# Varying a nanobody against an archaeal MarR-type protein

The target is an HTH marR-type domain-containing protein from Archaea: MKKRESLVLDEKDDKAVQIFTDLGMPKNMAKTLLYLSQVPECKSVDIEQCANMRQPEVSNTINELRRRGWVKKRDLKKKSKGRPIHIYKPTTNLSEIIKTFEQEKLKEIECVKNDISELKNIIASR

The starting nanobody is: QVQLQESGGGLVQPGGSLRLSCIASGRIPRNYEMGWFRQVPGKERTFVSGISWAAGTTYYVNSVKGRFTISRDRAKNTVYLQMNSLKPEDTAVYYCAAWRFGSPVDYWGQGTQVTVSS

A model of the two together, with the target as the first chain:
Amino acid sequence: MKKRESLVLDEKDDKAVQIFTDLGMPKNMAKTLLYLSQVPECKSVDIEQCANMRQPEVSNTINELRRRGWVKKRDLKKKSKGRPIHIYKPTTNLSEIIKTFEQEKLKEIECVKNDISELKNIIASR
Amino acid sequence: QVQLQESGGGLVQPGGSLRLSCIASGRIPRNYEMGWFRQVPGKERTFVSGISWAAGTTYYVNSVKGRFTISRDRAKNTVYLQMNSLKPEDTAVYYCAAWRFGSPVDYWGQGTQVTVSS
């Protein structure tokens, strides 16, 4: 397992982000998933720094990822005082997320095929 | 512009069932998702369940998995939430919502009250 570290997304990560966005995944979500795939867990400030995102964008992206079930949160109490530190980690690996995304894209294609078939039937019935 | 209208809320005993419906008055784009949020007074709306409009992929918050089932009928422009084994903690106003994948909610319904009480 990779150790937690301060990572900057590299050229391969940038290409993957581009492919994800071309397939309809928001850029910030793709960047966050790529970062999370390379660390066991992180704080929001790590995402802010390593994925070059502002804090509101991190918060929104994390909420969307948690809604999708791809990221989970736990609270870590500070030693002395203050608010809990939020720790984020992936619920599964990137390979499984890509499988889910692929399956959704294939179902979307089937939906398009069915709509085209219906259109052909309408035109043929004239 | 999409308008969402919920129905099916009500009062039910613990262990009971309810089915919520939400009809959309406009075209839902293929890259959208629809689903349900709920809100208890004094707290923020929280996610319950969602379904991708074109693909039909479903997802749920852990507290309702196995008890709630989301489905949709694209021809009727309607999303459903079947709620079984209801618990008092499921008491809330339930809101239908629609959003583009990975984005915040674009459209909200007016809400329907669900009350689980003996």

The site on the target includes a loop at Gly24–Pro26, Trp70 in another loop, and helical residues at Met29, Glu64–Arg68 and Phe101–Asp115. Numbering runs sequentially along each chain, not by an antibody scheme. Every structure here, and every gain, loss or tie, is a computational estimate rather than a measurement. Each mutant is compared with the parent sequence, the best design up to that point.

## 1. Tyrosine 59 to serine

This CDR2 change is disfavored by the calculation. The tyrosine lies against target Arg67 and Arg68, whereas serine only grazes Arg67, and binder Ala55 also loses contact with target Glu104. A broad ring probably suits the long arginine side chains.

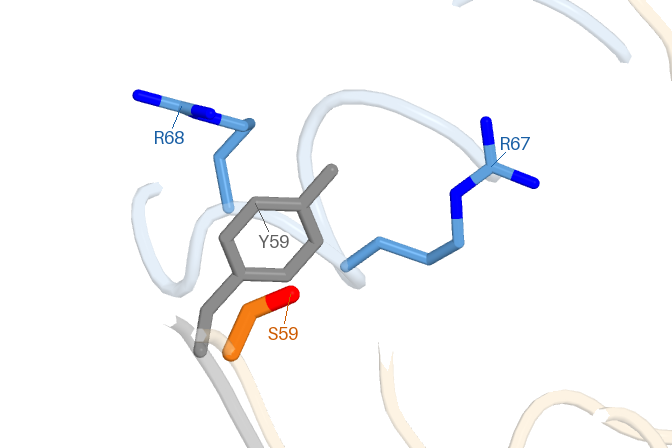
Tyrosine 59 to serine beside target Arg67 and Arg68, with the old side chain gray, the new one orange and target residues blue. The close-ups each come from a single predicted structure, whose polar contacts are dashed; the discussion ignores those that don't recur across predictions.

## 2. Arginine 30 to lysine, glycine 102 to tyrosine

The double mutant comes out far behind in the prediction. In the parent sequence, CDR1 Arg30 rests on target Val112 and pairs with Asp115, while CDR3 Gly102 skims target Pro26, Met29 and Glu64. The mutant cannot be placed reliably, and either change could be responsible.

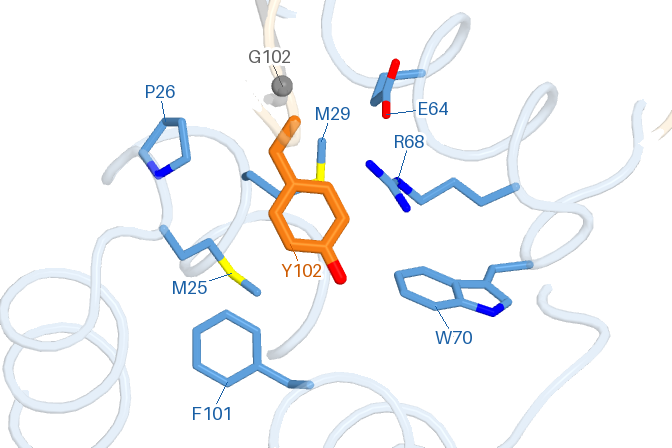
Glycine 102 to tyrosine, with target Pro26, Met29, Glu64 and their neighbors.

## 3. Arginine 30 to tryptophan, alanine 54 to serine

Predicted binding is greatly reduced. Tryptophan cannot reproduce the salt bridge to target Asp115, and serine adds a hydroxyl where CDR2 brushes target Glu108 and Cys111. With no trustworthy model of the complex, the cause stays open.

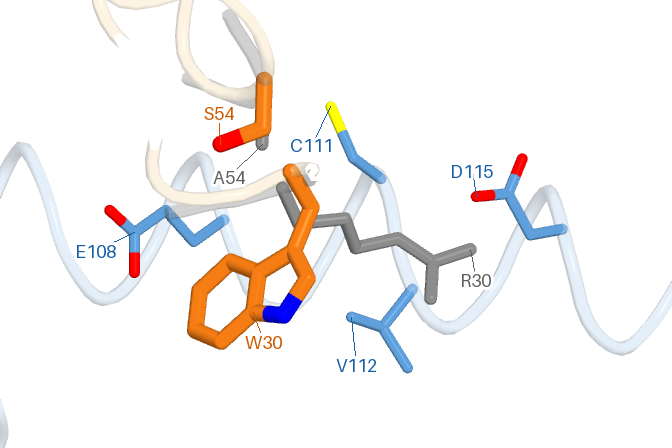
Arginine 30 to tryptophan and alanine 54 to serine, with target Glu108, Cys111, Val112 and Asp115.

## 4. Glutamate 33 to aspartate, tryptophan 99 to aspartate

Together these are expected to reduce affinity. CDR1 position 33 keeps its salt bridge to target Arg68. In CDR3, a ring lying on target Arg67 becomes a carboxylate near target Glu64, and binder Ser103 loses its backbone hydrogen bond to Arg67. Lost packing and repulsion at 99 are plausible causes, though neither change is tested alone.

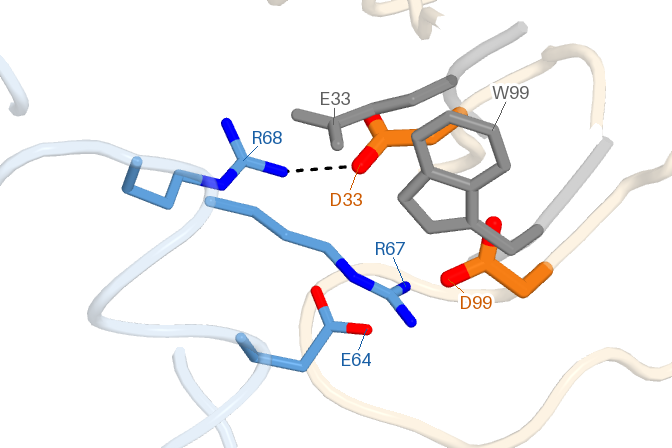
Glutamate 33 and tryptophan 99, each changed to aspartate, with target Glu64, Arg67 and Arg68.

## 5. Alanine 54 to methionine

Predicted binding is essentially unchanged. The flexible methionine settles against target Cys111, which alanine hardly reaches, but the added contact brings no clear benefit. Alanine stays.

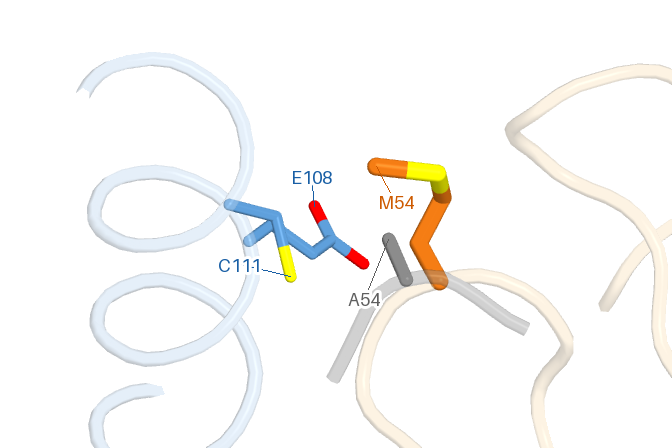
Alanine 54 to methionine near target Glu108 and Cys111.

## 6. Arginine 30 to tyrosine

This mutant comes out ahead in the prediction. Tyrosine trades the salt bridge with target Asp115 for a hydrogen bond and, beyond Val112, now packs against Glu108, Cys111 and Asp115. Binder Ala54 also closes on Glu108. Covering more of the helix while keeping a polar link seems to outweigh the lost charge. Tyr30 joins the parent sequence.

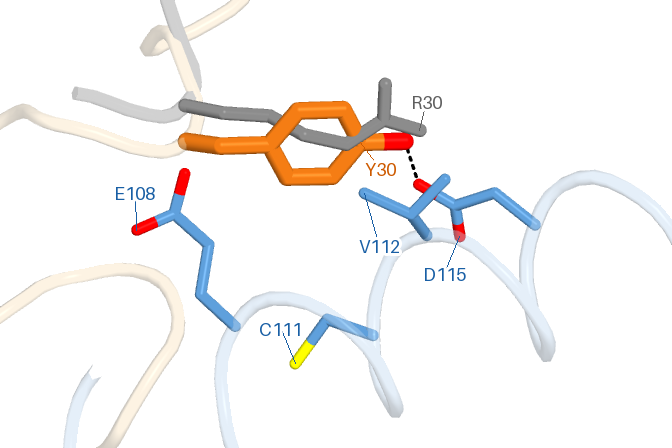
Arginine 30 to tyrosine, with target Glu108, Cys111, Val112 and Asp115.

## 7. Serine 103 to tyrosine

The calculation is indifferent to this CDR3 change. Serine now sits only loosely by target Glu64 and Arg67; tyrosine instead leans on Pro26, with no evident net gain. Serine is retained.

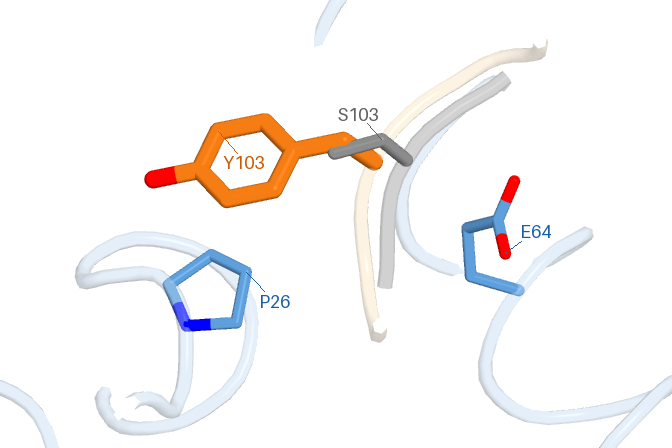
Serine 103 to tyrosine near target Pro26 and Glu64.

## 8. Serine 52 to threonine, glycine 102 to methionine

The pair is expected to enhance affinity. In CDR2, where serine has no lasting contact, threonine packs against target Glu104 and hydrogen-bonds to it. Methionine fills space that glycine leaves empty, among target Pro26, Met29, Glu64, Arg68 and Trp70, a setting that should suit a pliable, nonpolar chain.

Nearby, binder Ala54 shifts from target Cys111 toward Lys107, binder Glu33 nears the like-charged target Glu64, and framework Arg74 loses its salt bridge to target Asp115. The credit cannot be divided, and both changes are carried forward.

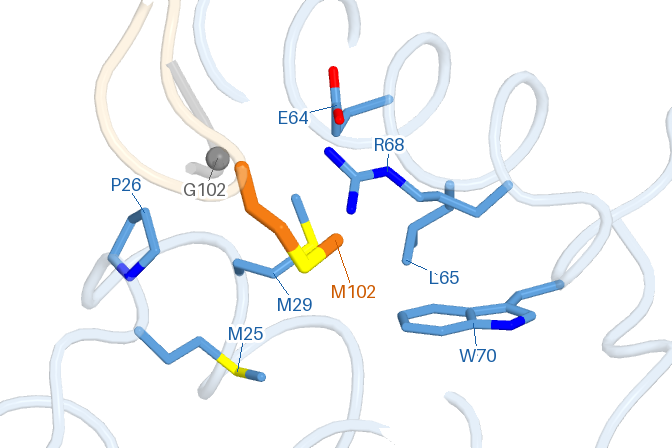
Glycine 102 to methionine among target Pro26, Met29, Glu64, Arg68 and Trp70.

## 9. Phenylalanine 101 to aspartate

Predicted binding is reduced. The CDR3 ring packs against the target's own Phe101 and Glu104. Aspartate gains a salt bridge to target Arg68 but lies near the acidic Glu108, while binder Phe37 and Tyr59 come off target Arg67. The new ion pair apparently cannot repay those costs.

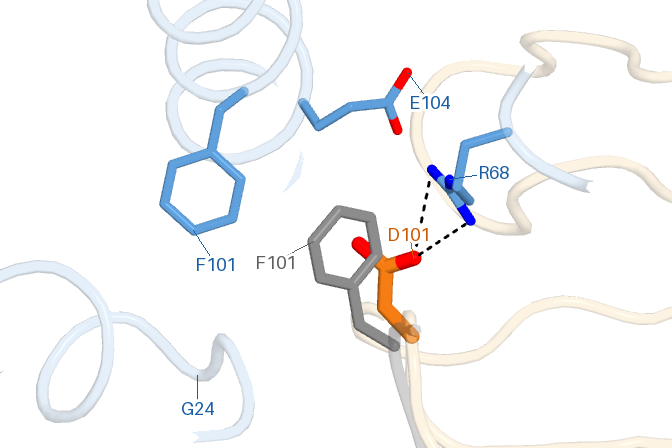
Binder phenylalanine 101 to aspartate, with target Gly24, Arg68, Phe101 and Glu104.

## 10. Alanine 54 to leucine

The calculation strongly disfavors this mutant. Leucine keeps alanine's contacts with target Lys107 and Glu108, and binder residues 54 and 55 gain backbone hydrogen bonds to target Glu104. However, binder Thr57 loses its hydrogen bond to Glu104, Ala55 leaves target Lys107, and Tyr30 stops packing on target Asp115. Branched leucine may displace its neighbors where methionine, in an earlier parent sequence, could bend aside.

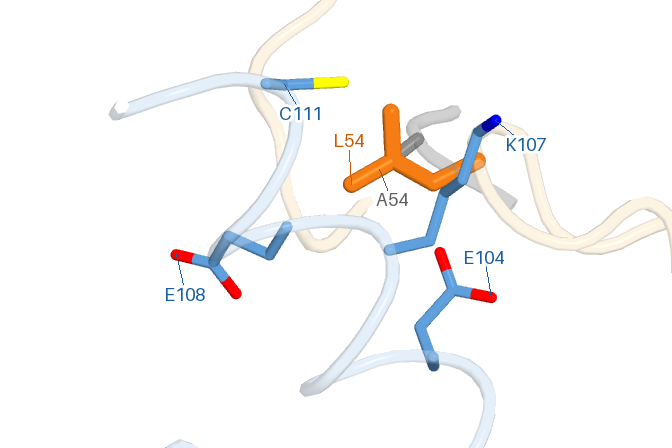
Alanine 54 to leucine, with target Glu104, Lys107, Glu108 and Cys111.

## 11. Arginine 100 to lysine

This mutant comes out level in the prediction. Neither side chain engages the target consistently from this CDR3 position, and the charge is conserved. Arginine remains.

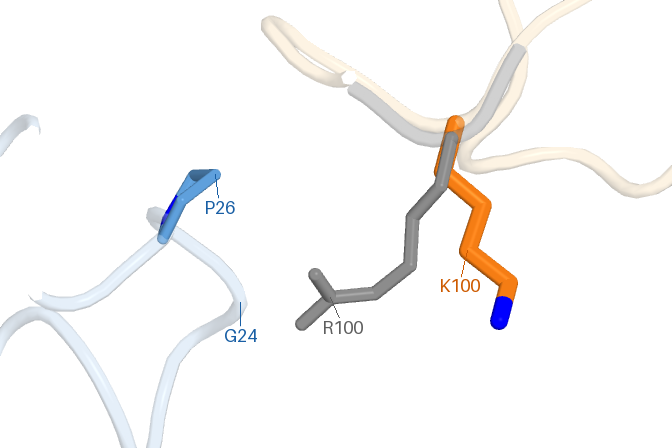
Arginine 100 to lysine, with target Gly24 and Pro26.

## 12. Threonine 57 to valine

The change is expected to reduce affinity. In the parent sequence, this CDR2 threonine hydrogen-bonds to target Glu104; valine merely brushes Gln103. Since the two are nearly the same shape, the hydroxyl is probably what matters.

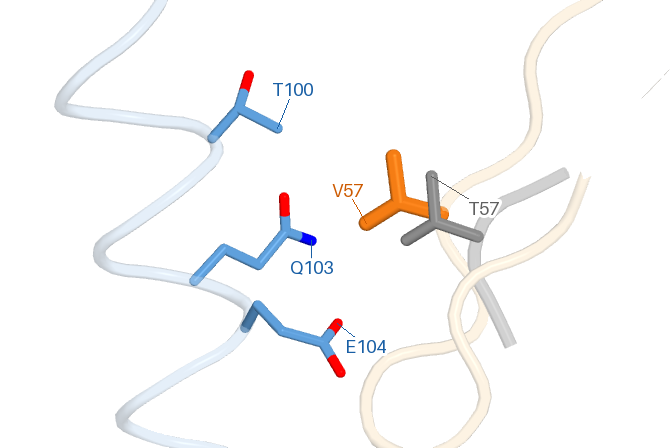
Threonine 57 to valine, with target Thr100, Gln103 and Glu104.

## 13. Threonine 52 to arginine

Predicted binding holds about steady. Arginine still packs on target Glu104 and replaces the hydrogen bond with a salt bridge. Among smaller adjustments, binder Asn31 bonds to the backbone of target Gly24 and binder Ala54 leaves target Lys107. Either polar partner seems to satisfy Glu104, and threonine is kept.

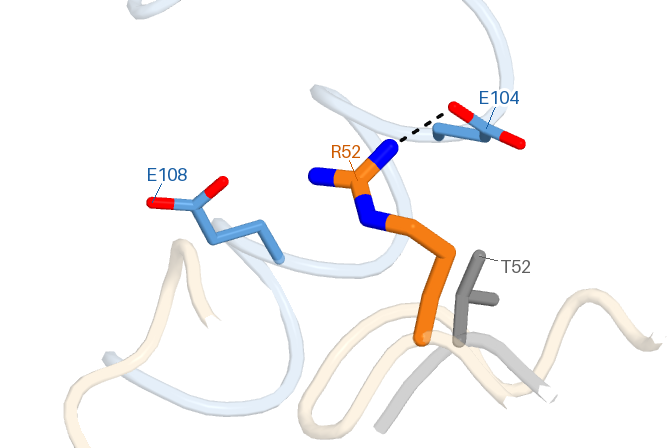
Threonine 52 to arginine near target Glu104 and Glu108.

## 14. Tyrosine 59 to tryptophan, serine 103 to tyrosine

The combination falls behind in the prediction. Tyr59 by now packs on target Arg67 and Arg68 and hydrogen-bonds to Arg68. Tryptophan keeps only the Arg68 packing and bonds instead to the Arg67 backbone. Tyr103 lies on target Pro26, which serine just skims, and adds a backbone hydrogen bond to Arg67. Tyr103 alone is neutral in an earlier parent sequence, so tryptophan is the likelier cause.

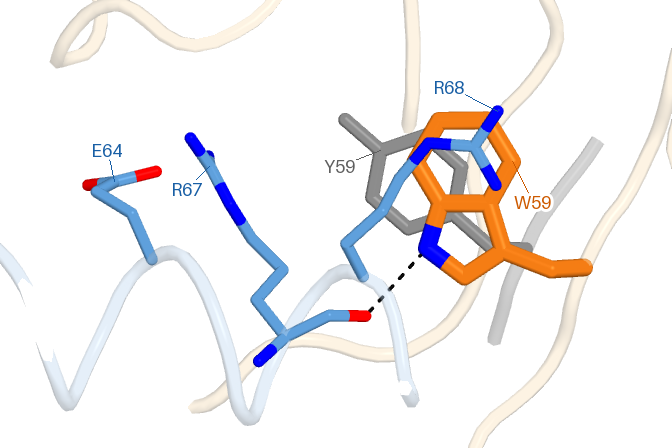
Tyrosine 59 to tryptophan, with target Glu64, Arg67 and Arg68.

## 15. Alanine 54 to aspartate

Predicted binding drops sharply, and no dependable docking emerges. Alanine sits against target Lys107 and Glu108. A carboxylate here might be repelled by Glu108 or be costly to bury, despite the nearby lysine.

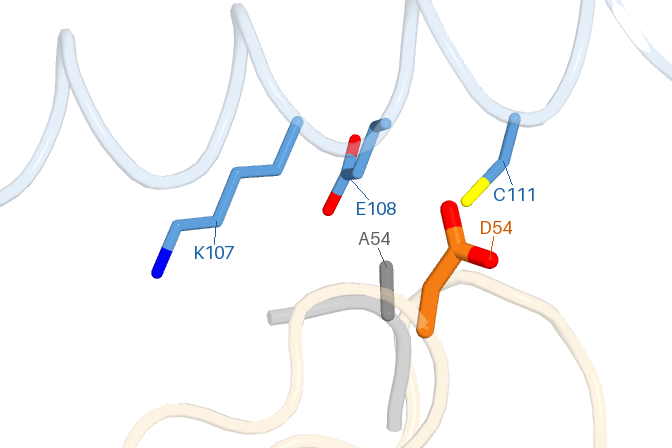
Alanine 54 to aspartate, with target Lys107, Glu108 and Cys111.

## 16. Glutamate 33 to methionine

This change is heavily disfavored by the calculation, leaving the binder's position uncertain. Methionine would remove the like-charge approach to target Glu64, but also the salt bridge to Arg68. That bridge, which aspartate preserves in mutant 4, appears to be an anchor.

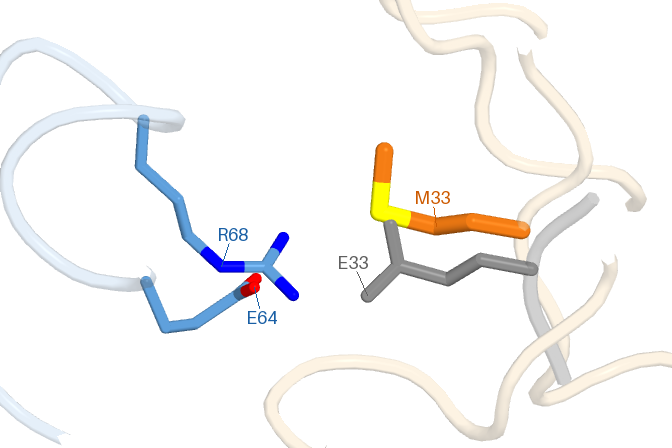
Glutamate 33 to methionine near target Glu64 and Arg68.

## 17. Arginine 27 to asparagine, tyrosine 59 to arginine

The prediction puts this mutant behind the parent sequence. CDR1 Arg27 forms a salt bridge with target Asp115 that asparagine loses, although binder Arg74 regains one. Arg59 still packs on target Arg68, but gives up tyrosine's hydrogen bond and brings positive charge beside both Arg67 and Arg68. Binder Met102 also leaves target Pro26. Either change could contribute.

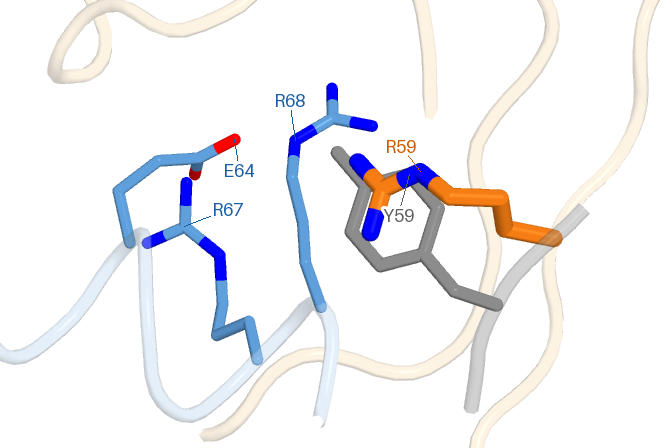
Tyrosine 59 to arginine, with target Glu64, Arg67 and Arg68.

## The resulting design

The best design is mutant 8, carrying Tyr30, Thr52 and Met102: QVQLQESGGGLVQPGGSLRLSCIASGRIPYNYEMGWFRQVPGKERTFVSGITWAAGTTYYVNSVKGRFTISRDRAKNTVYLQMNSLKPEDTAVYYCAAWRFMSPVDYWGQGTQVTVSS

It comes out far ahead of the starting nanobody in the prediction, with moderate confidence in the modelled interface.

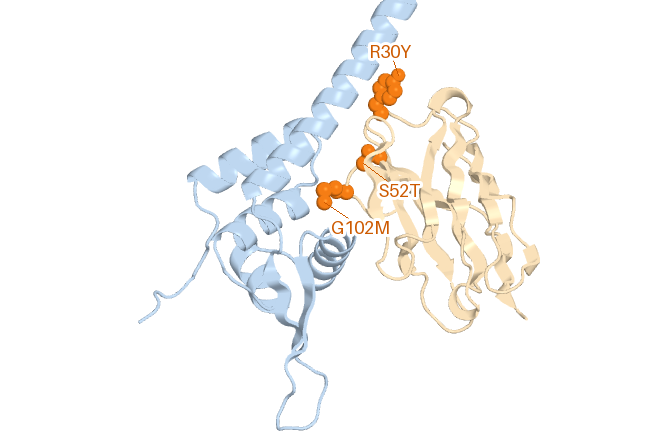
The final complex, with the target pale blue, the binder pale orange and side chains that differ from the start as orange spheres.

## What this target wants

Along the target's Glu104–Asp115 helix, the predictions favor packing combined with polar partners: tyrosine at binder position 30, a hydroxyl at 57, and threonine or arginine at 52. Binder Arg27 adds a salt bridge to Asp115, though its value is not isolated. Alanine suffices at 54.

Around target Arg67 and Arg68, they favor an acid at binder position 33 and tyrosine at 59, with framework Phe37 and Phe47 resting on Arg67. In CDR3, they favor phenylalanine at 101 and, judged together with Thr52, methionine at 102 reaching toward target Pro26, Met29 and Trp70.

The calculations argue against leucine or aspartate at 54, removing the charge at 33 or the hydroxyl at 57, and replacing the rings at 59 or 101 with small polar side chains. Placing like charges together, as at 59 or 99, is also suspect, and extra contact alone, as at 54 or 103, need not improve predicted binding.